# Varying a minibinder against a jacalin-type lectin domain protein

The target was a jacalin-type lectin domain-containing protein from Ceratobasidium sp. AG-Ba.

Target sequence: MPQFGNTKVRLSAPIGGNRREDLMGTGYDDLDTYGHIIKFDHPITKLEIYHGALVDGIRVTYNTRNGPIEVMHGAQAHDYAPYVVELRGTEYIDRITGVWGRSMYDGQGDQVHEITFKIHDSNTGLDRHTQTMGNGSWMVPETRQDFLVTGKLAGFAGQADNQLGHVGLNMIQFYTEMS

Starting minibinder sequence: MFEIVEEVGLDEEERDKLDRSLAHFRRHVKRGRKKKGLDPESEELSEEERELLEKFLRNFVRTALRKRRERER

Modelled complex:
Amino acid sequence: MPQFGNTKVRLSAPIGGNRREDLMGTGYDDLDTYGHIIKFDHPITKLEIYHGALVDGIRVTYNTRNGPIEVMHGAQAHDYAPYVVELRGTEYIDRITGVWGRSMYDGQGDQVHEITFKIHDSNTGLDRHTQTMGNGSWMVPETRQDFLVTGKLAGFAGQADNQLGHVGLNMIQFYTEMS
Amino acid sequence: MFEIVEEVGLDEEERDKLDRSLAHFRRHVKRGRKKKGLDPESEELSEEERELLEKFLRNFVRTALRKRRERER
């Protein structure tokens, strides 16, 4: 169980991934790389989600002792602005839902087709949800798998490919804080 | 198929998802054509391209109608 100072985190099961080795992209683990400097009381201040037929890429802004650090995973689509999630200081993501499966679009294994974040505000006690990014209607229906991750989101890991037209996010995992 | 999409009465979020998906489809078509040495800007869709678009639209409409029914329960 990874731990950074007094903060213990867990890594989710992989979402996506069932792909040919040449389509897996490059592995990354943001807490392995940045966990030592992340301020875990408010670890993520912003997400930018690039999406169209699927979830193509995610840019995350981590709140660190060295100031904000932006990390990009996957592909940026230039034709559309990303969906922007800004987290106020009292807000955090505490639930992630979505759909993954084989895309009719590229045909080569599983992809993340939908993602939705639930945001909790610890000051007001109120929740808000993002829209659902991506489009599960491009998925081969019989391969559909739902996913649910609960807990305070602390960071991302996975495998990603920067080239648009490839898979972008071929596999994603979420770090959540354990209490 | 397009007429059926209009009859469903998509909300703003559904319309945005459709628009992004169609733009992504157009890029996919252009890249596929370039790979095959064809004209990427040709307006006529191939049988394969039409089949892919029709499958998506059928799934998209089906999903929208299902969500309408679930909200009405």
């Amino acid at each position: 169980m990874p731990q950074f100072g007094n903060t213990k985190v867990r890594l989710s099961a992989p979402i996506g991934g069932n792909r040919r080795e040449d389509l897996m992209g490059t592995g990354y683990d943001d807490l392995d790389t940045y966990g030592h400097i992340i301020k875990f009381d408010h670890p993520i201040t912003k997400l930018e989600i690039y999406h169209g037929a699927l979830v193509d890429g995610i840019r995350v802004t981590y709140n660190t002792r060295n100031g904000p650090i932006e990390v990009m995973h996957g592909a940026q689509a230039h034709d559309y602005a990303p969906y922007v999630v800004e987290l106020r200081g009292t807000e955090y993501i505490d639930r992630i839902t979505g759909v993954w499966g084989r895309s009719m679009y590229d045909g080569q294994g599983d992809q993340v087709h939908e993602i939705t974040f639930k945001i909790h505000d610890s000051n007001t006690g109120l929740d808000r949800h993002t829209q659902t990014m991506g489009n599960g209607s491009w998925m081969v229906p019989e391969t559909r798998q739902d996913f649910l991750v609960t807990g305070k989101l602390a960071g991302f890991a996975g495998q990603a490919d920067n080239q648009l037209g490839h898979v972008g996010l071929n596999m994603i995992q979420f770090y959540t804080e354990m209490s | 198929m397009f007429e059926i999409v209009e009859e469903v009465g998509l909300d703003e979020e559904e319309r945005d998802k459709l628009d992004r998906s169609l733009a992504h489809f157009r890029r996919h078509v252009k890249r596929g054509r370039k790979k095959k040495g064809l004209d990427p800007e040709s307006e006529e869709l191939s049988e394969e391209e039409r089949e892919l678009l029709e499958k998506f639209l059928r799934n998209f409409v089906r999903t929208a109608l299902r969500k309408r029914r679930e909200r009405e329960r």

None of these binders was made or tested; all structures and binding effects are predictions.

## E13N, K17N, R31N and N59V

Per the model, E13N, K17N, R31N and N59V together probably left recognition of the target intact, and the starting design remained the baseline.

In the binder's second helix, N13 rested on target Q131 as the glutamate had, while N17 added hydrogen bonds to target N135 and the G134 backbone. N31 lost the arginine's faint contact with target L164 and G165. In the third helix, V59 still lay against target S137 but could not hydrogen-bond to its backbone. These gains and losses may have cancelled, or may each have mattered little.

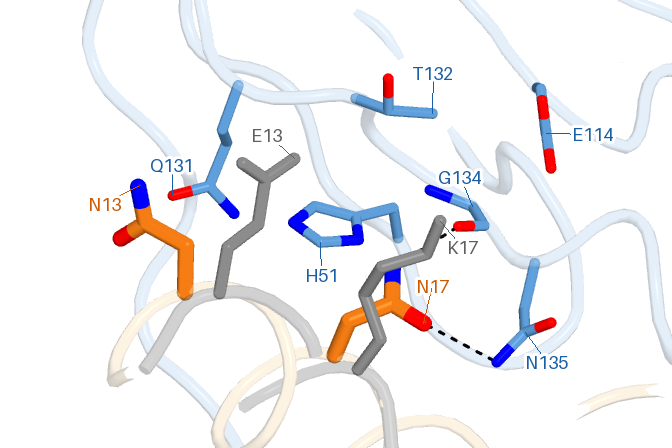
K17N and E13N near target Q131, G134 and N135, with old side chains gray, new ones orange and target residues blue. Dashes in these pictures mark polar contacts in a single prediction; the text follows the consensus of the predictions, so the two can differ.

## R27Q, R31I, K55R and T63N

With R27Q, R31I, K55R and T63N, the modelled complex seemed more tightly bound, and this variant became the baseline.

Binder position 27 traded a salt bridge with target D79 for contact with A77. I31 settled against target G165, where the lack of a side chain can let a nonpolar group approach closely. R55 kept the lysine's contact with target M104, and N63 hydrogen-bonded to target S137, which the shorter threonine had only grazed. The new contacts at 31 and 63 were plausible contributors, but no swap was tried alone.

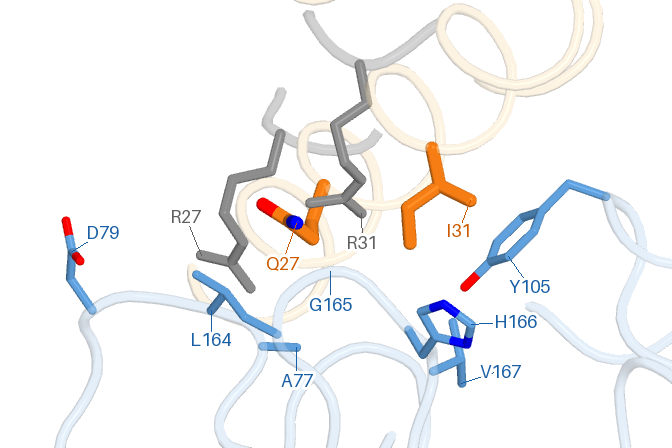
R27Q and R31I with target A77, D79, L164 and G165.

## R20W, S21L, H24Y and L52N

Checked in silico, R20W, S21L, H24Y and L52N looked like a major downgrade, and the baseline stood.

No reliable bound structure emerged, so only the old contacts could be read. Binder R20 had hydrogen-bonded to the backbone of target H51 and A81, S21 to target N135 and W138, and H24 to target D56 and the A53 backbone. Binder L52 had leaned on target M104, Y105 and W138. Enlarging three polar contact residues while making a hydrophobic one polar probably disturbed both shape and chemistry.

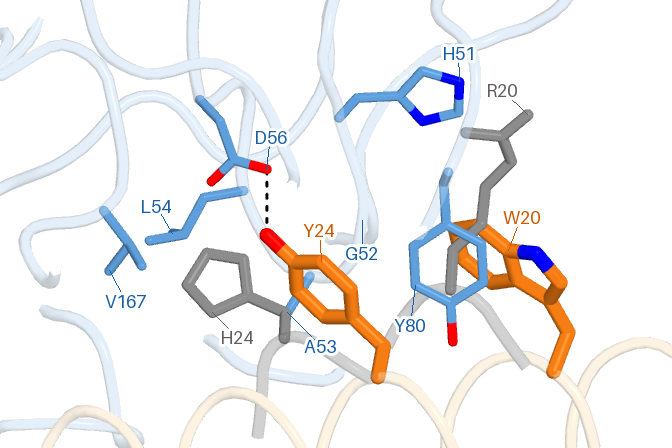
H24Y and R20W with target H51, A53, D56 and Y80.

## K17Q

Were the binder to take on K17Q, the predicted result would be essentially no change in binding, so the lysine stayed.

Binder K17 had only brushed target T132, G134 and N135. The glutamine hydrogen-bonded to the G134 backbone, and binder D16 gained a bond to target Q131. An exposed hydrogen bond often just replaces one with water, which may explain why these earned nothing.

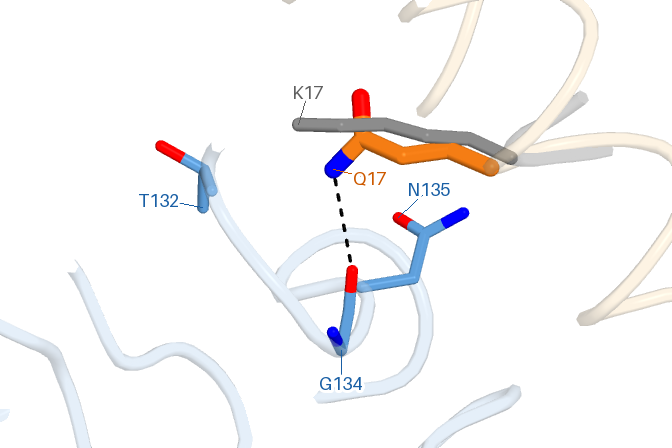
K17Q with target T132, G134 and N135.

## D19E, K35R, F56Y and N59V

Per the model, D19E, K35R, F56Y and N59V probably impaired recognition of the target, and none was kept.

Binder E19 largely lost the aspartate's contact with target Y80, while position 35 made no lasting contact either way. Y56 stayed against target S137 and W138 and added a hydrogen bond to N135, but binder F60 lost its contact with that asparagine. V59 reached target M104 while giving up the bond to the S137 backbone. Since N59V had appeared in a neutral variant, suspicion leaned toward positions 19 and 56, without proof.

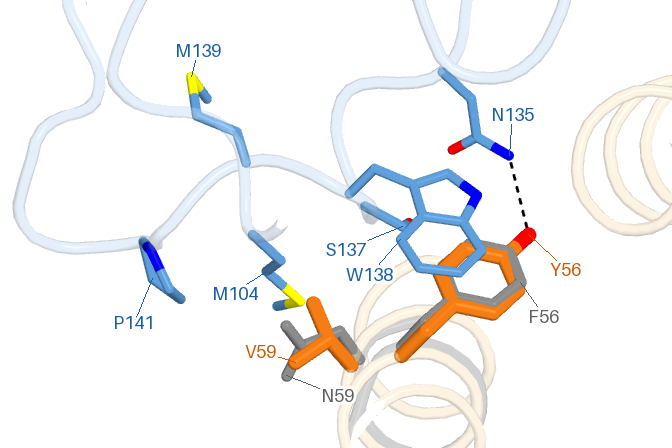
F56Y and N59V with target M104, N135, S137 and W138.

## R20K and A23F

With R20K and A23F, the predicted complex seemed more loosely bound, leaving the baseline unchanged.

Binder R20 had bonded to the backbone of target H51 and A81 and lain against H51, G52, H78 and Y80. Lysine kept the charge but scarcely reached H51, suggesting that this site needed arginine's longer reach and flat, hydrogen-donating tip. F23 touched target Y80 but lost the alanine's contact with H78, and binder H24 lost its bond to the target A53 backbone. Farther away, binder K67 gained a salt bridge with target E114, while binder R66 came near the like-charged target R144.

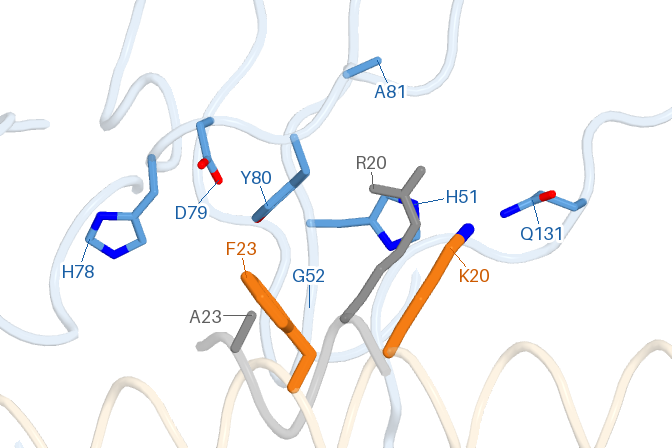
R20K and A23F with target H51, H78, Y80 and A81.

## H24A

Checked in silico, H24A looked like an upgrade, and it became the baseline.

The binder's histidine had contacted target G52, A53, L54 and H78, with hydrogen bonds to D56 and the A53 backbone. Alanine touched only A53. Elsewhere, binder E13 gained contact with target Q131 and a bond to the T132 backbone, and binder F56 met target N135. Perhaps the ring had been crowding the interface, and removing it let both helices seat better. A residue with many contacts was not necessarily a helpful one.

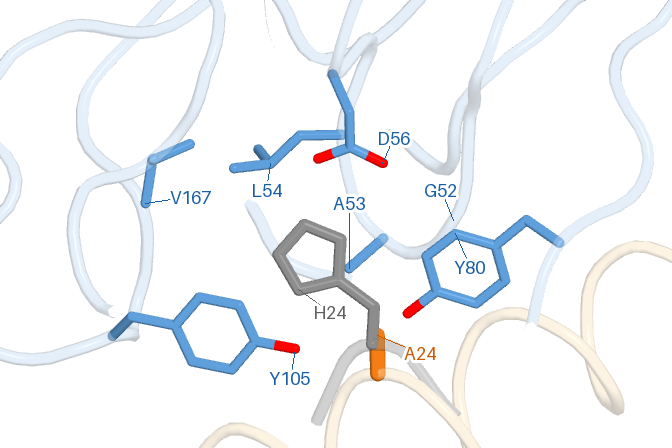
H24A with target G52, A53, L54 and D56.

## R15Q, S21G, A24Y and H28E

Were the binder to take on R15Q, S21G, A24Y and H28E, the expected result would be a large loss of binding, so the baseline stood.

Binder position 15 stayed clear of the target, and E28 touched target Y105 as the histidine had. G21 kept only a bond from its backbone to target W138, without the serine's packing or its bond to N135. Y24 spread across target A53, L54, Y105 and L164, while the contacts that binder E13 and F56 had gained with H24A vanished. Renewed crowding was a plausible cause, as was glycine's tendency to weaken a helix.

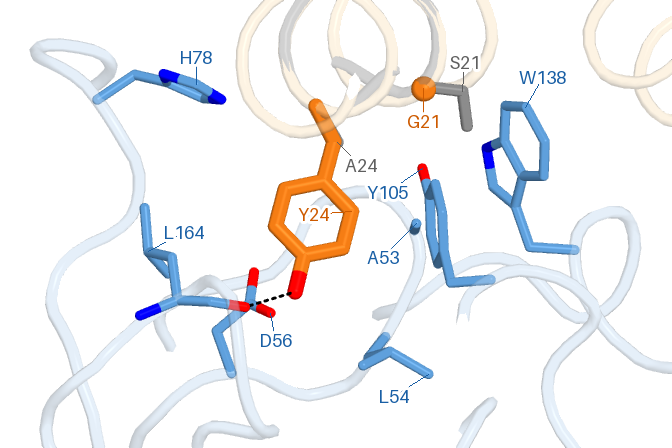
A24Y and S21G with target A53, L54, Y105, W138 and L164.

## R20Q, S21D, I31V and F56W

Per the model, R20Q, S21D, I31V and F56W probably weakened recognition of the target, and the variant was set aside.

Neither Q20 nor V31, both shorter than the residues they replaced, held on to the target. D21 bonded to target N135 but lost W138, and the bulkier W56 kept target S137 and W138 but lost N135. The binder shifted position, bringing its N59 to target M139 and P141 and taking its F60 off S137. The new contacts apparently did not make up for the old.

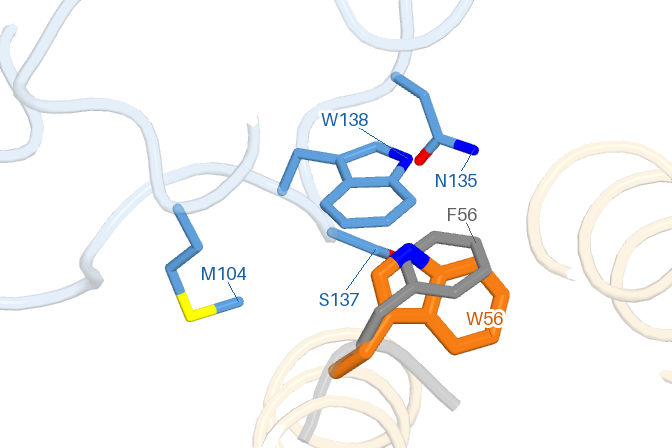
F56W with target M104, N135, S137 and W138.

## S21V

With S21V, the modelled complex seemed less tightly bound, so the serine was retained.

Valine packed against target A53, N135 and W138, but without a hydroxyl it could not reproduce the serine's hydrogen bonds to N135 and W138. Binder E13 also lost its bond to the target T132 backbone, although K17 gained one. This lone swap suggested that position 21 needed a small hydrogen-bonding group more than extra nonpolar surface.

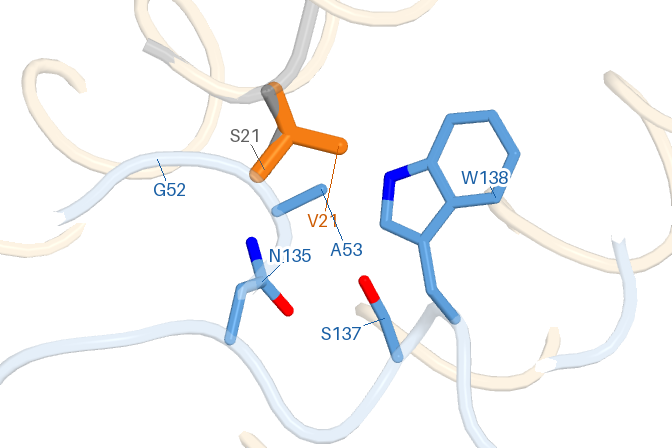
S21V with target A53, N135 and W138.

## S21E, A24V, I31L and L52A

Checked in silico, S21E, A24V, I31L and L52A looked like a severe downgrade, and none was carried forward.

The model could not place this binder with confidence. In the baseline, binder S21 and A24 had sat against target W138 and A53, and both grew, one also acquiring a charge. L31 reshaped the side chain that had met target G165, and A52 removed most of the one that had met target M104, Y105 and W138. Crowding and lost packing were both possible causes.

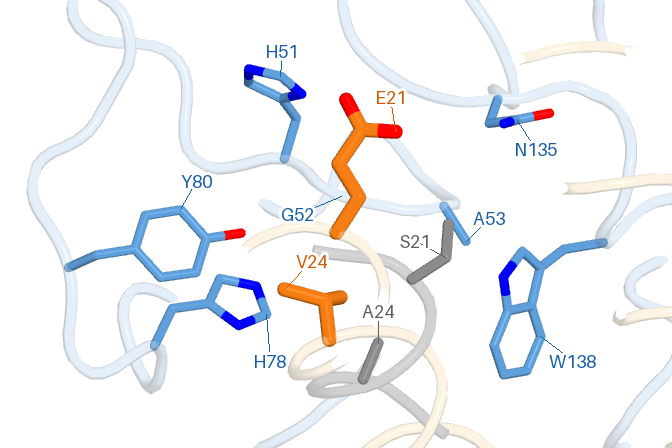
S21E and A24V with target A53, N135 and W138.

## A24Y and F56W

Were the binder to take on A24Y and F56W, the predicted result would be a steep loss of binding, so the baseline held.

Y24 reached beyond target A53 to L54, D56, W138 and V167. W56 gained a hydrogen bond to target S137 but lost contact with N135. Tellingly, the unchanged binder S21 lost both its bond to target W138 and its packing there. The larger rings seemed to have displaced a useful interaction, though their shares could not be separated.

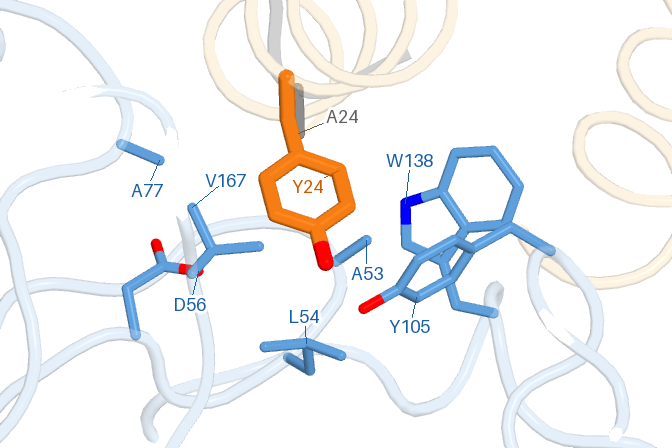
A24Y with target A53, L54, D56, W138 and V167.

## Q27R and N59E

Per the model, Q27R and N59E probably enhanced recognition of the target, and the pair entered the baseline.

Binder Q27 had by now no stable contact, and arginine restored the starting design's salt bridge with target D79. E59 gave up the hydrogen bond to the target S137 backbone but lay against S137 and M104. The charge pairing was an appealing explanation, hinting that the earlier variant with R27Q had advanced through its other swaps.

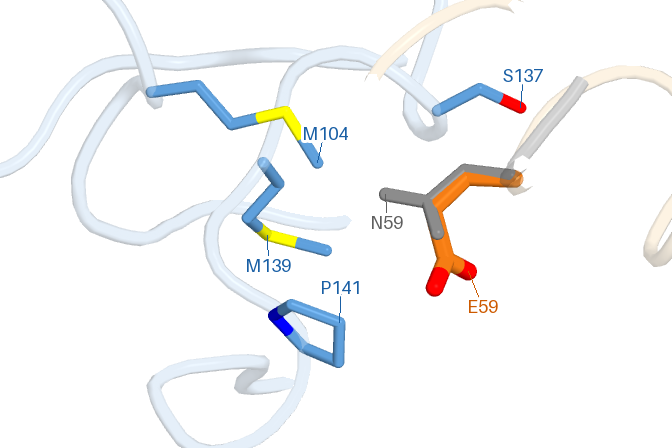
N59E with target M104 and S137.

## A24H, H28Q, R55E and E59N

With A24H, H28Q, R55E and E59N, the predicted complex seemed far more loosely bound, and the baseline was kept.

Binder H24 touched target A53 and hydrogen-bonded to Y105. Q28 stayed on target Y105, E55 stayed on target M104 despite its reversed charge, and N59 recovered the bond to the target S137 backbone. These contacts did not explain the drop. Restoring histidine did, however, undo a swap that had helped on its own.

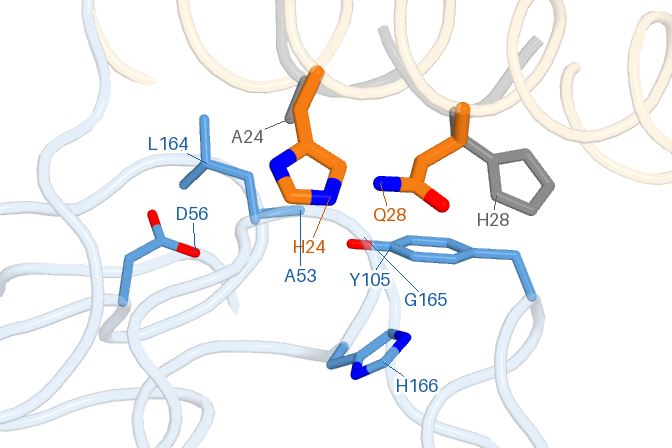
A24H and H28Q with target A53, D56 and Y105.

## F25Y, H28M, G32Q and E59N

Checked in silico, F25Y, H28M, G32Q and E59N looked like an upgrade, giving a new baseline.

Binder Y25 kept the phenylalanine's contact with target W138 and added Y105, whose ring also met the flexible, nonpolar M28. Q32 made no lasting contact, though replacing glycine may have steadied the helix. N59 again bonded to the target S137 backbone, so E59N alone was unlikely to explain the previous variant's drop. Binder A24 gained packing and a backbone bond with target Y105, and R27 bonded to target Y80, while L52 lost Y105 and W138. Closer packing around Y105 was a plausible source of the gain.

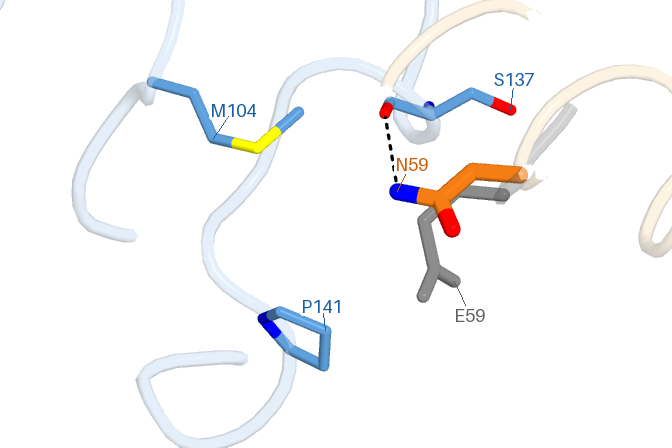
E59N with target M104, S137 and P141.

## The resulting design

That last variant was the best overall, predicted to bind far better than the start and with a confidently modelled interface. It carried H24A, F25Y, H28M, R31I, G32Q, K55R and T63N, with positions 27 and 59 back at their starting residues.

Final sequence: MFEIVEEVGLDEEERDKLDRSLAAYRRMVKIQRKKKGLDPESEELSEEERELLERFLRNFVRNALRKRRERER

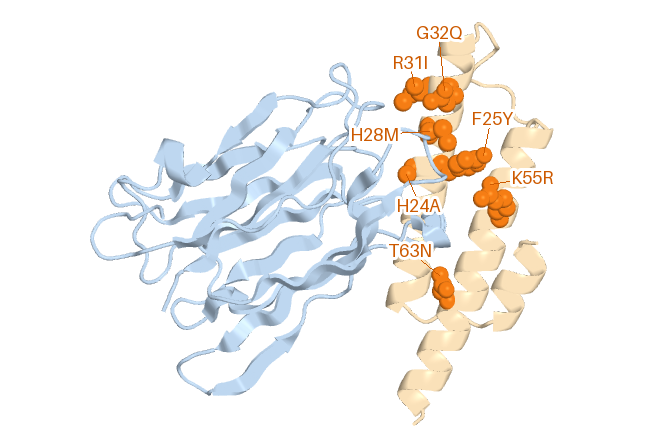
The final complex, with the target pale blue, the binder pale orange and side chains that differ from the start as orange spheres.

## What this target wants from a binder

In the binder's second helix, the predictions favored arginine at 20 to reach the backbone of target H51 and A81, serine at 21 to bond with target N135 and W138, and a small alanine at 24. They also favored an aromatic ring at 25 and methionine at 28 around target Y105, and arginine at 27 opposite target D79. Only the choices at 21 and 24 were supported by single swaps.

In the third helix, they favored leucine at 52 and arginine at 55 against target M104, phenylalanines at 56 and 60 over target N135 and S137, and asparagines at 59 and 63 bonding to S137. Positions 17 and 59 appeared comparatively tolerant.

The predictions argued against replacing binder R20 or S21, enlarging A24 or F56, and making L52 small or polar, although most of that evidence came from combined swaps. Extra contacts were no guarantee of stronger predicted binding when they came at the expense of the existing fit.